The target was an archaeal protein containing a muconolactone isomerase domain. Its site consisted of two helical stretches and the neighbouring loops, with a hydrophobic patch bordered by charged and polar side chains.

Target sequence: MATYFGLWKANTSLPPPPTPAEQIKQQEGFDALLRGQLKSGRLREVHAFLEGGAGYFITGDVTEEQAFEELALWSPFVNFELHRTIPFPKASEIVLRALSKRAGKA

Starting minibinder, 72 residues: MSLVFAAVALANAPGDPESKKKRIEFIEELGASDGSVKDLAREFLEFLDENPELFSPEEREKLRKMAEEAAR

Computed backbone of the complex, before any changes:
């Protein structure tokens, strides 16, 4: 299991609903689904950039399958760039271990 | 097919404020579910069957096909 960082972008190739009323209902559906995901902890944070049409999210601890399902769930409304992460202290431990091995060669 | 398409279609369905509330509450519950896409699709199908008054027959059939494809 791991935390994923994602950049999301609205799919501009998908035409918006034809009326403001339908656009509001679409947004309400997105919001309800996201509220559920935030309540369960599948998503920890979801943010929109002020320029609009894009933002980022941070998942909870999820399986690789759950991370891929997030992509499938939101297609084609949103395109994602998804990155599996590790906490920086763990990343640093790995780097220091590798560097220590190289120093021991000397 | 995406369940978000189905959820958007559910949110856009015509109906009175009480019917809209039921649809939105279900969508939120769907987002909170820990199930796989197949499990979520089954929950969606069950909602359609248990709440026939929220949909026209044409609309229900369209939504059913979306969910059934996701449940494969």
């Amino acid at each position: 299991m791991a935390t994923y960082f994602g950049l999301w972008k609205a799919n501009t190739s998908l035409p918006p609903p034809p009326t403001p009323a339908e656009q509001i209902k679409q947004q309400e559906g997105f919001d309800a689904l996201l509220r559920g995901q935030l309540k369960s902890g599948r998503l920890r944070e979801v943010h929109a950039f002020l320029e609009g049409g894009a933002g980022y999210f941070i998942t909870g601890d999820v399986t690789e399958e759950q991370a891929f399902e997030e992509l499938a769930l939101w297609s084609p409304f949103v395109n994602f760039e998804l990155h599996r992460t590790i906490p920086f202290p763990k990343a640093s431990e790995i780097v220091l271990r590798a560097l220590s091995k190289r120093a021991g060669k000397a | 097919m995406s369940l978000v398409f189905a959820a958007v279609a559910l949110a856009n369905a015509p109906g009175d404020p009480e019917s809209k509330k039921k649809r939105i509450e279900f969508i939120e519950e769907l987002g909170a579910s820990d199930g796989s896409v197949k499990d979520l699709a089954r929950e969606f199908l069950e909602f359609l069957d248990e709440n026939p008054e929220l949909f026209s027959p044409e609309e229900r059939e369209k939504l059913r096909k979306m969910a059934e494809e996701a449940a494969r």

All structures and outcomes here were computed predictions, unchecked by experiment.

In the starting design, the binder's first helix laid Val4, Phe5 and Val8 over the patch formed by target Phe30, Leu33, Leu73, Trp74, Pro76 and Phe77. Its second helix ran along the target from Glu28 to Lys39. Each round altered the incumbent, the best design so far.

Predicted binding of the target improved after Val8Met/Asn12Met, both in the first helix. Met8 kept valine's contacts with target Gln26, Phe30 and Phe77 and added Gly29. Asn12 had met only target Lys25, whereas Met12 also reached Pro17, Glu22 and Gln26. The longer, flexible side chains probably buried more surface, and both were carried forward.

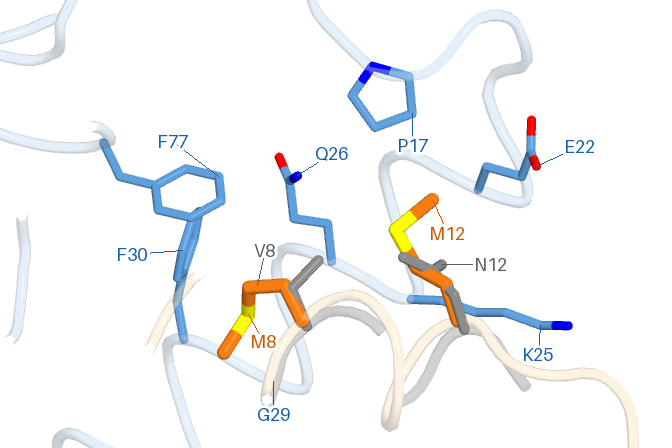
Val8Met/Asn12Met near target Pro17, Gln26, Gly29 and Phe77, with old side chains gray, new ones orange and target residues blue. The close-ups each come from a single predicted structure, whose polar contacts are dashed; the text goes by what most predictions agree on, which may be fewer bonds.

In the presence of Ile24Met/Leu30Val/Ala32Phe, modelled binding appeared greatly diminished. In the second helix, Ile24 had rested on target Glu28, Leu30 had grazed Leu33, and Ala32 had sat against Gly36. Phenylalanine may have been too bulky for that close approach, but the variant had no reliable pose in which to check.

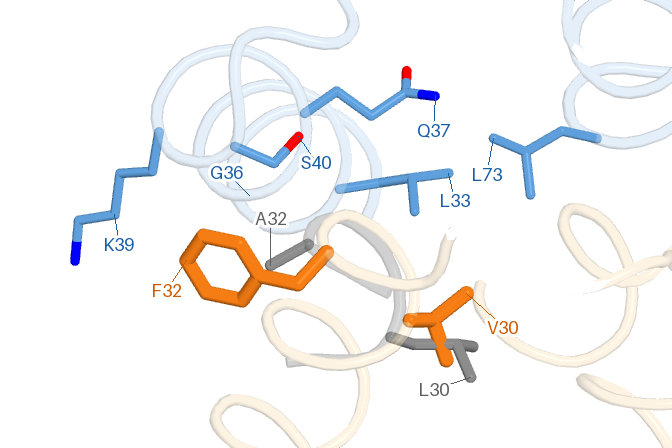
Ala32Phe and Leu30Val near target Leu33, Gly36 and Lys39.

After Val37Ala/Leu40Phe, the binder was expected to hold the target more loosely than the incumbent did. In the third helix, alanine gave up valine's faint contact with target Glu69 and Ala72, while Phe40 only brushed target Leu73, as leucine had. The ring apparently offered nothing to offset the shortening at position 37.

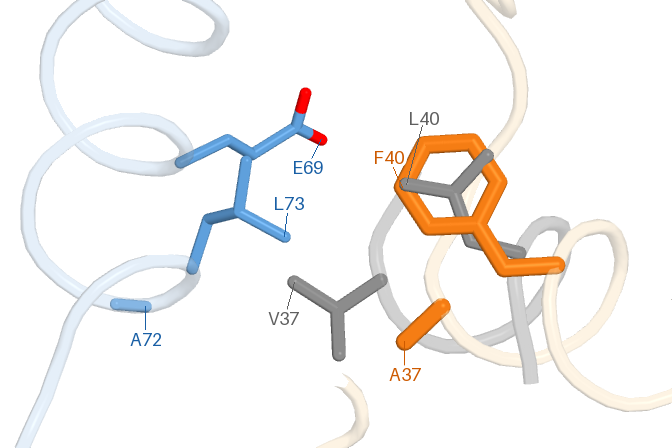
Val37Ala/Leu40Phe beside target Glu69, Ala72 and Leu73.

The predicted binding outlook for Met12Ile/Ala32Gln/Asp34Pro was likely neutral. Ile12 retained target Pro17, Glu22 and Gln26 but lost Lys25, while Gln32 kept target Gly36 and added Lys39. In the binder's loop, Pro34 skimmed target Arg42 just as aspartate had. Small gains and losses may have cancelled, and the incumbent stayed.

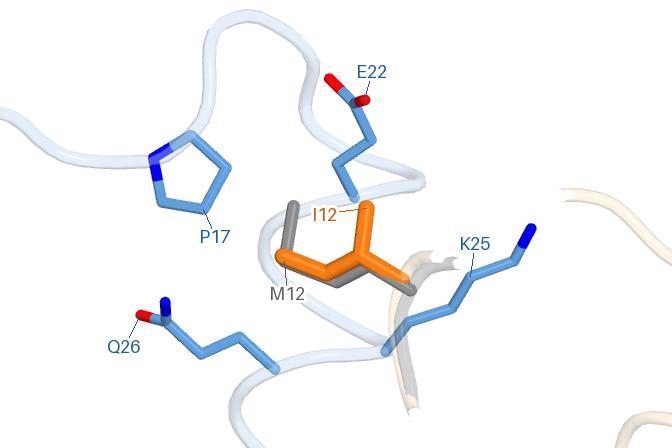
Met12Ile among target Pro17, Glu22, Lys25 and Gln26.

Computed binding deteriorated sharply after Leu30Met/Gly31Leu/Asp34Glu, and the binder could not be placed with confidence. Leu30 and Asp34 had been marginal contacts for target Leu33 and Arg42, but Gly31 had formed a backbone-to-backbone hydrogen bond with target Gln37. Glycine lets helices approach closely, so leucine there plausibly forced them apart.

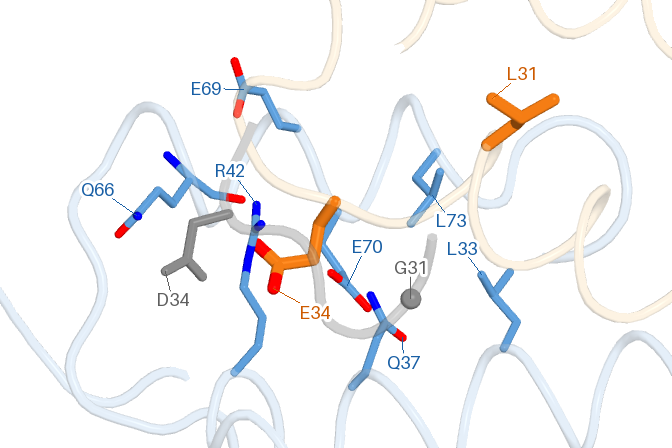
Gly31Leu and Asp34Glu laid onto the earlier design's pose, near target Leu33, Gln37 and Arg42.

With Lys20Tyr/Ile27Leu/Asp34Asn, predicted binding appeared enhanced. Tyr20 exchanged lysine's salt bridge to target Glu28 for a hydrogen bond and also lay against Lys25, whose long carbon chain suits an aromatic ring. Leu27 kept target Leu33 but eased off Ala32, and Asn34 lightly met target Ser40, Arg42 and Gln66. Binder Leu3 and Leu30 also settled onto target Leu73 and Leu33 respectively, suggesting a closer overall fit. All three replacements entered the incumbent.

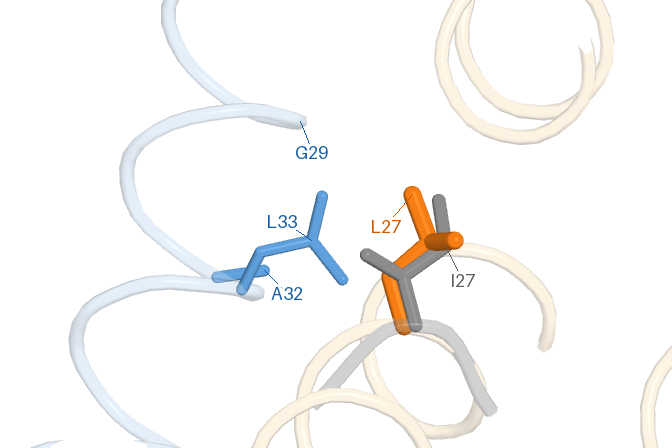
Ile27Leu facing target Gly29, Ala32 and Leu33.

After Glu28Asp/Gly31Asn, the binder was predicted to hold on far more loosely than the incumbent. Binder Glu28 had packed against target Ala32 and Arg35 and formed salt bridges with Arg35 and Lys39. Aspartate keeps the charge with less reach, and asparagine may have crowded the backbone bond to target Gln37. No dependable pose emerged, and either could have been responsible.

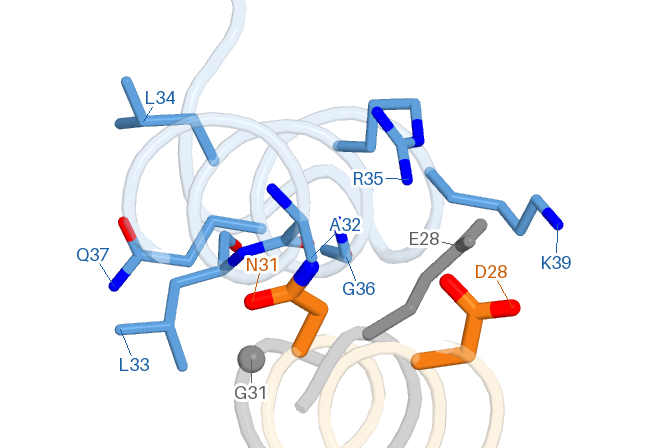
Glu28Asp/Gly31Asn laid onto the earlier design's pose, near target Arg35, Gln37 and Lys39.

For Val4Met/Val37Leu, the computed binding outlook was likely positive. Met4 touched the same target residues as valine: Phe30, Leu33, Leu73, Trp74 and Phe77. Leu37 turned a glancing contact with target Glu69 into packing against Glu69, Ala72 and Leu73. That extra reach was the visible gain, although methionine may also have filled the aromatic patch better. The pair was carried forward.

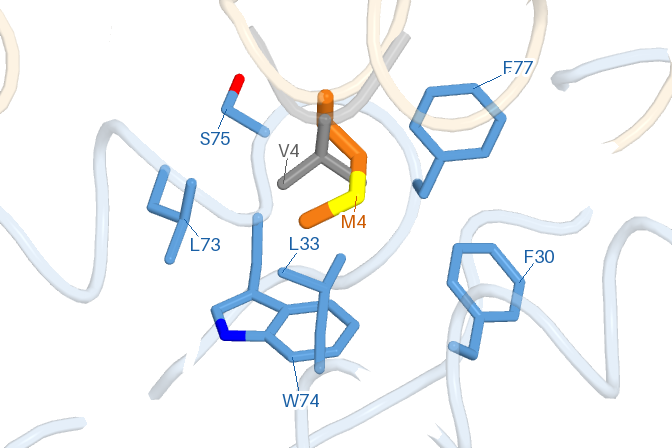
Val4Met against target Phe30, Leu33, Leu73, Trp74 and Phe77.

Modelled binding deteriorated after Met12Ser/Ile24Thr/Asn34Gly. Met12 had covered target Pro17, Glu22 and Gln26, a surface serine hardly reached. Thr24 lost isoleucine's packing on target Glu28 and only grazed Ala32. Gly34 gained a hydrogen bond from its backbone to target Arg42, which apparently did not repay the loss of two nonpolar side chains.

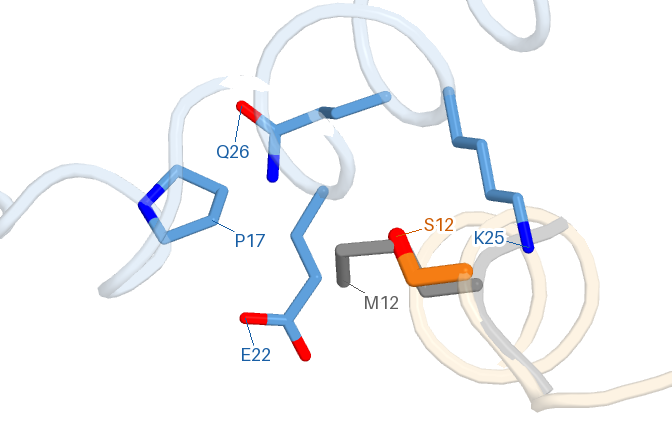
Met12Ser near target Pro17, Glu22, Lys25 and Gln26.

In the presence of Glu28Gln/Leu37Arg, predicted binding appeared much diminished. Gln28 still lay against target Ala32 and Arg35 but, being neutral, lost the salt bridges to Arg35 and Lys39. Arg37 surrendered leucine's packing and scarcely reached target Glu69, forming no salt bridge despite the opposite charge. Both losses probably mattered.

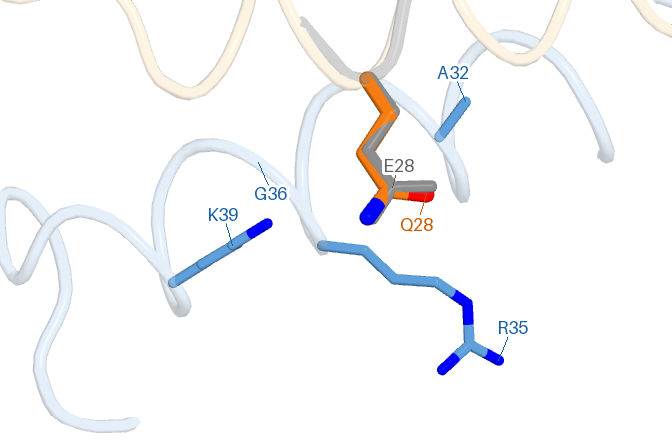
Glu28Gln beside target Ala32, Arg35, Gly36 and Lys39.

After Met4His/Ile24Leu, the binder's expected hold was far looser than the incumbent's. His4 gained a hydrogen bond to the backbone of target Leu73 but lost Phe30, and binder Leu37 slipped off target Ala72. Leu24 kept the contact with target Glu28. A polar ring in the hydrophobic patch seemed the likelier cause, though it was not tested alone.

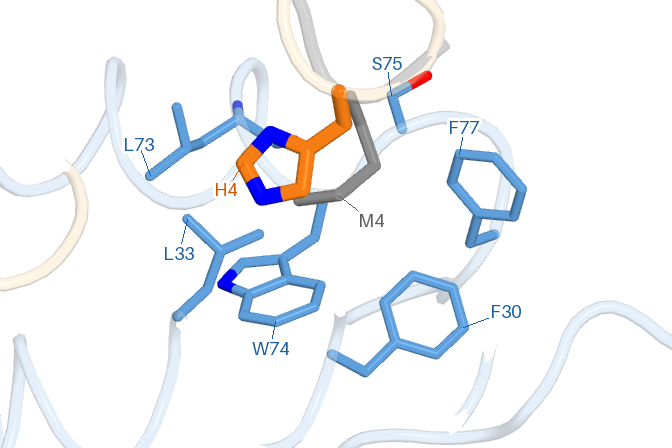
Met4His among target Phe30, Leu73, Trp74 and Phe77.

The modelled binding outlook for Ala7Gly/Ile24Val/Ala32Pro was strongly negative. The original residues had brushed target Leu33 and rested on Glu28 and Gly36, respectively, while the variant found no trustworthy placement. All three replacements favor helices less, and proline also removes a backbone hydrogen bond donor, so the binder's own shape may have suffered.

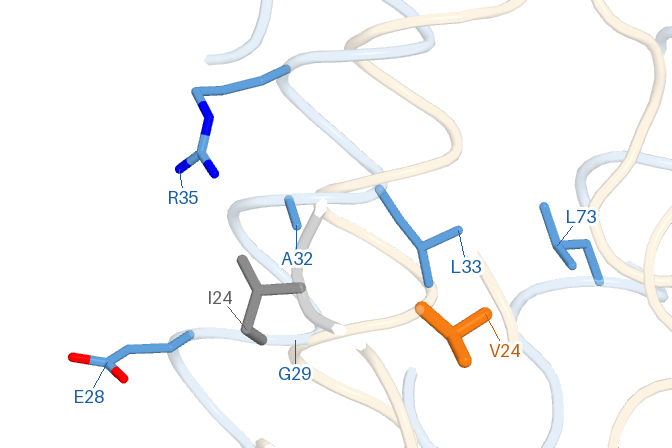
Ile24Val laid onto the earlier design's pose, near target Glu28, Gly29 and Ala32.

Predicted binding deteriorated severely after Met8Ile/Leu27Met. Ile8 held target Gln26, Phe30 and Phe77 but lost Gly29. Met27 pressed on target Gly29 and Leu33, which leucine had only skimmed in the incumbent, and binder Leu37 lost target Ala72. The shorter, branched isoleucine may have fitted less well than methionine.

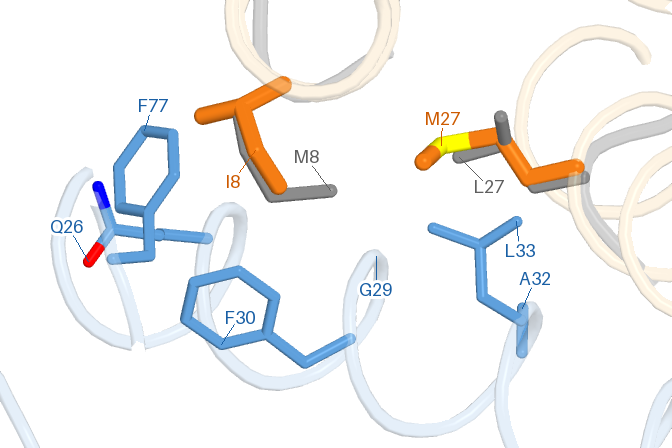
Met8Ile/Leu27Met near target Gln26, Gly29, Phe30 and Leu33.

With Ile24Met/Leu27Met/Leu37Met, computed binding appeared diminished. Met24 kept target Glu28 and added Gly29, while Met27 again met Gly29 and Leu33. Met37 retained target Ala72 and Leu73 and made a backbone hydrogen bond to Glu69. These contacts did not explain the decline.

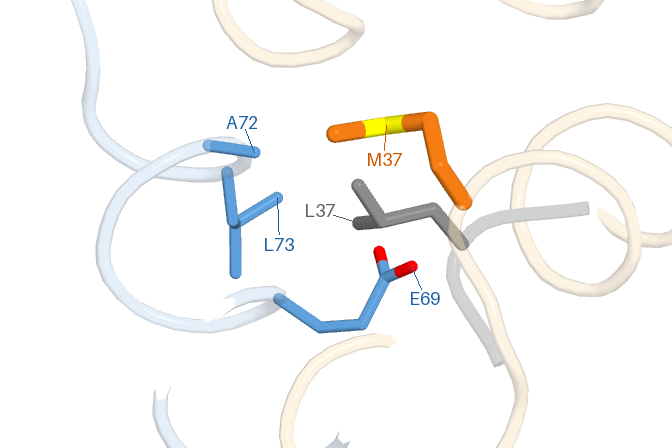
Leu37Met beside target Glu69, Ala72 and Leu73.

After Met8Leu/Leu27Met, the binder was predicted to grip much more loosely than the incumbent. Leu8, like isoleucine, lost target Gly29 while keeping its other partners. Met27 took up Gly29, and binder Met12 regained target Lys25. Only methionine had reached Gly29 from position 8, suggesting that an unbranched chain suited it, but both alternatives came with Leu27Met, which may have shared the blame.

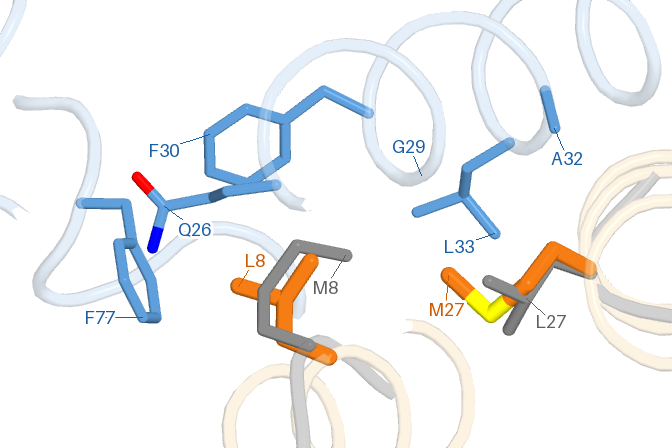
Met8Leu/Leu27Met near target Gly29, Phe30, Leu33 and Phe77.

For Glu28Ser/Ala32Leu, the predicted binding outlook was strongly negative, and the pose was uncertain. Serine is short and uncharged, so it could not replace glutamate's salt bridges with target Arg35 and Lys39. Leucine may also have fitted poorly against target Gly36, though the earlier tolerance of glutamine there argued against size alone.

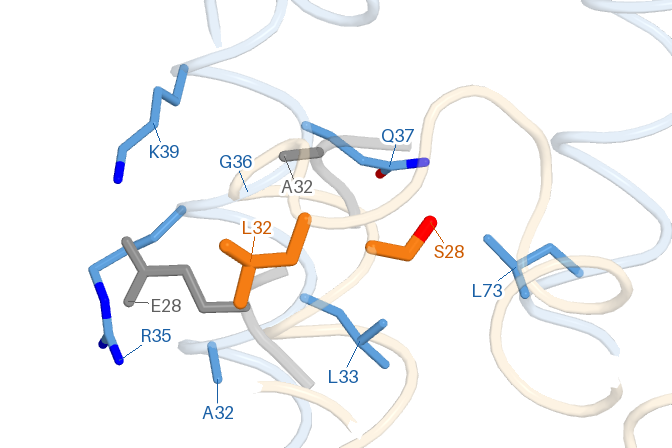
Glu28Ser/Ala32Leu laid onto the earlier design's pose, near target Arg35, Gly36 and Lys39.

The best design overall came from the eighth round and carried Val4Met/Val8Met/Asn12Met/Lys20Tyr/Ile27Leu/Asp34Asn/Val37Leu. It was predicted to bind far better than the start, with a confidently modelled interface.

Final sequence: MSLMFAAMALAMAPGDPESYKKRIEFLEELGASNGSLKDLAREFLEFLDENPELFSPEEREKLRKMAEEAAR

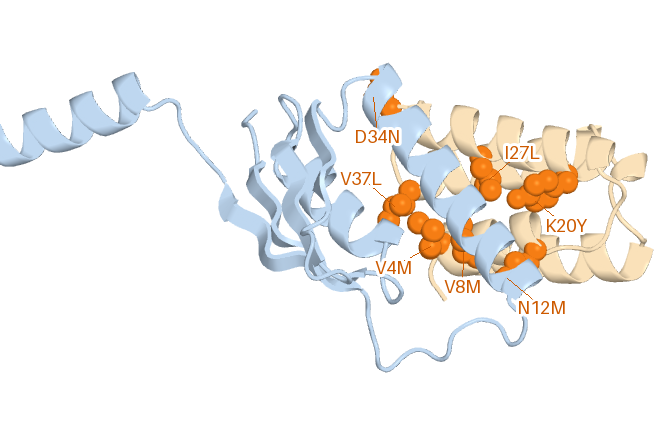
The whole final complex, with the target pale blue, the binder pale orange and side chains that differ from the start as orange spheres.

The predictions favored a nonpolar face on the binder's first helix: Met4 in the patch around target Phe30 and Trp74, Phe5 on Pro76 and Phe77, Met8 reaching Gly29, and methionine or perhaps isoleucine at position 12 by Pro17. On the second helix, they favored Tyr20 against target Lys25 and Glu28, Ile24 on that same glutamate, a long acidic side chain at position 28 for target Arg35 and Lys39, and glycine at 31 beside target Gln37. Leu37 tied the third helix to target Ala72 and Leu73.

Because replacements always came in groups, these preferences remained inferences. The predictions argued against polar side chains at binder positions 4 and 12, branching at 8, methionine at 27, lost length or charge at 28, any side chain at 31, phenylalanine, leucine or proline at 32, and a small or charged residue at 37.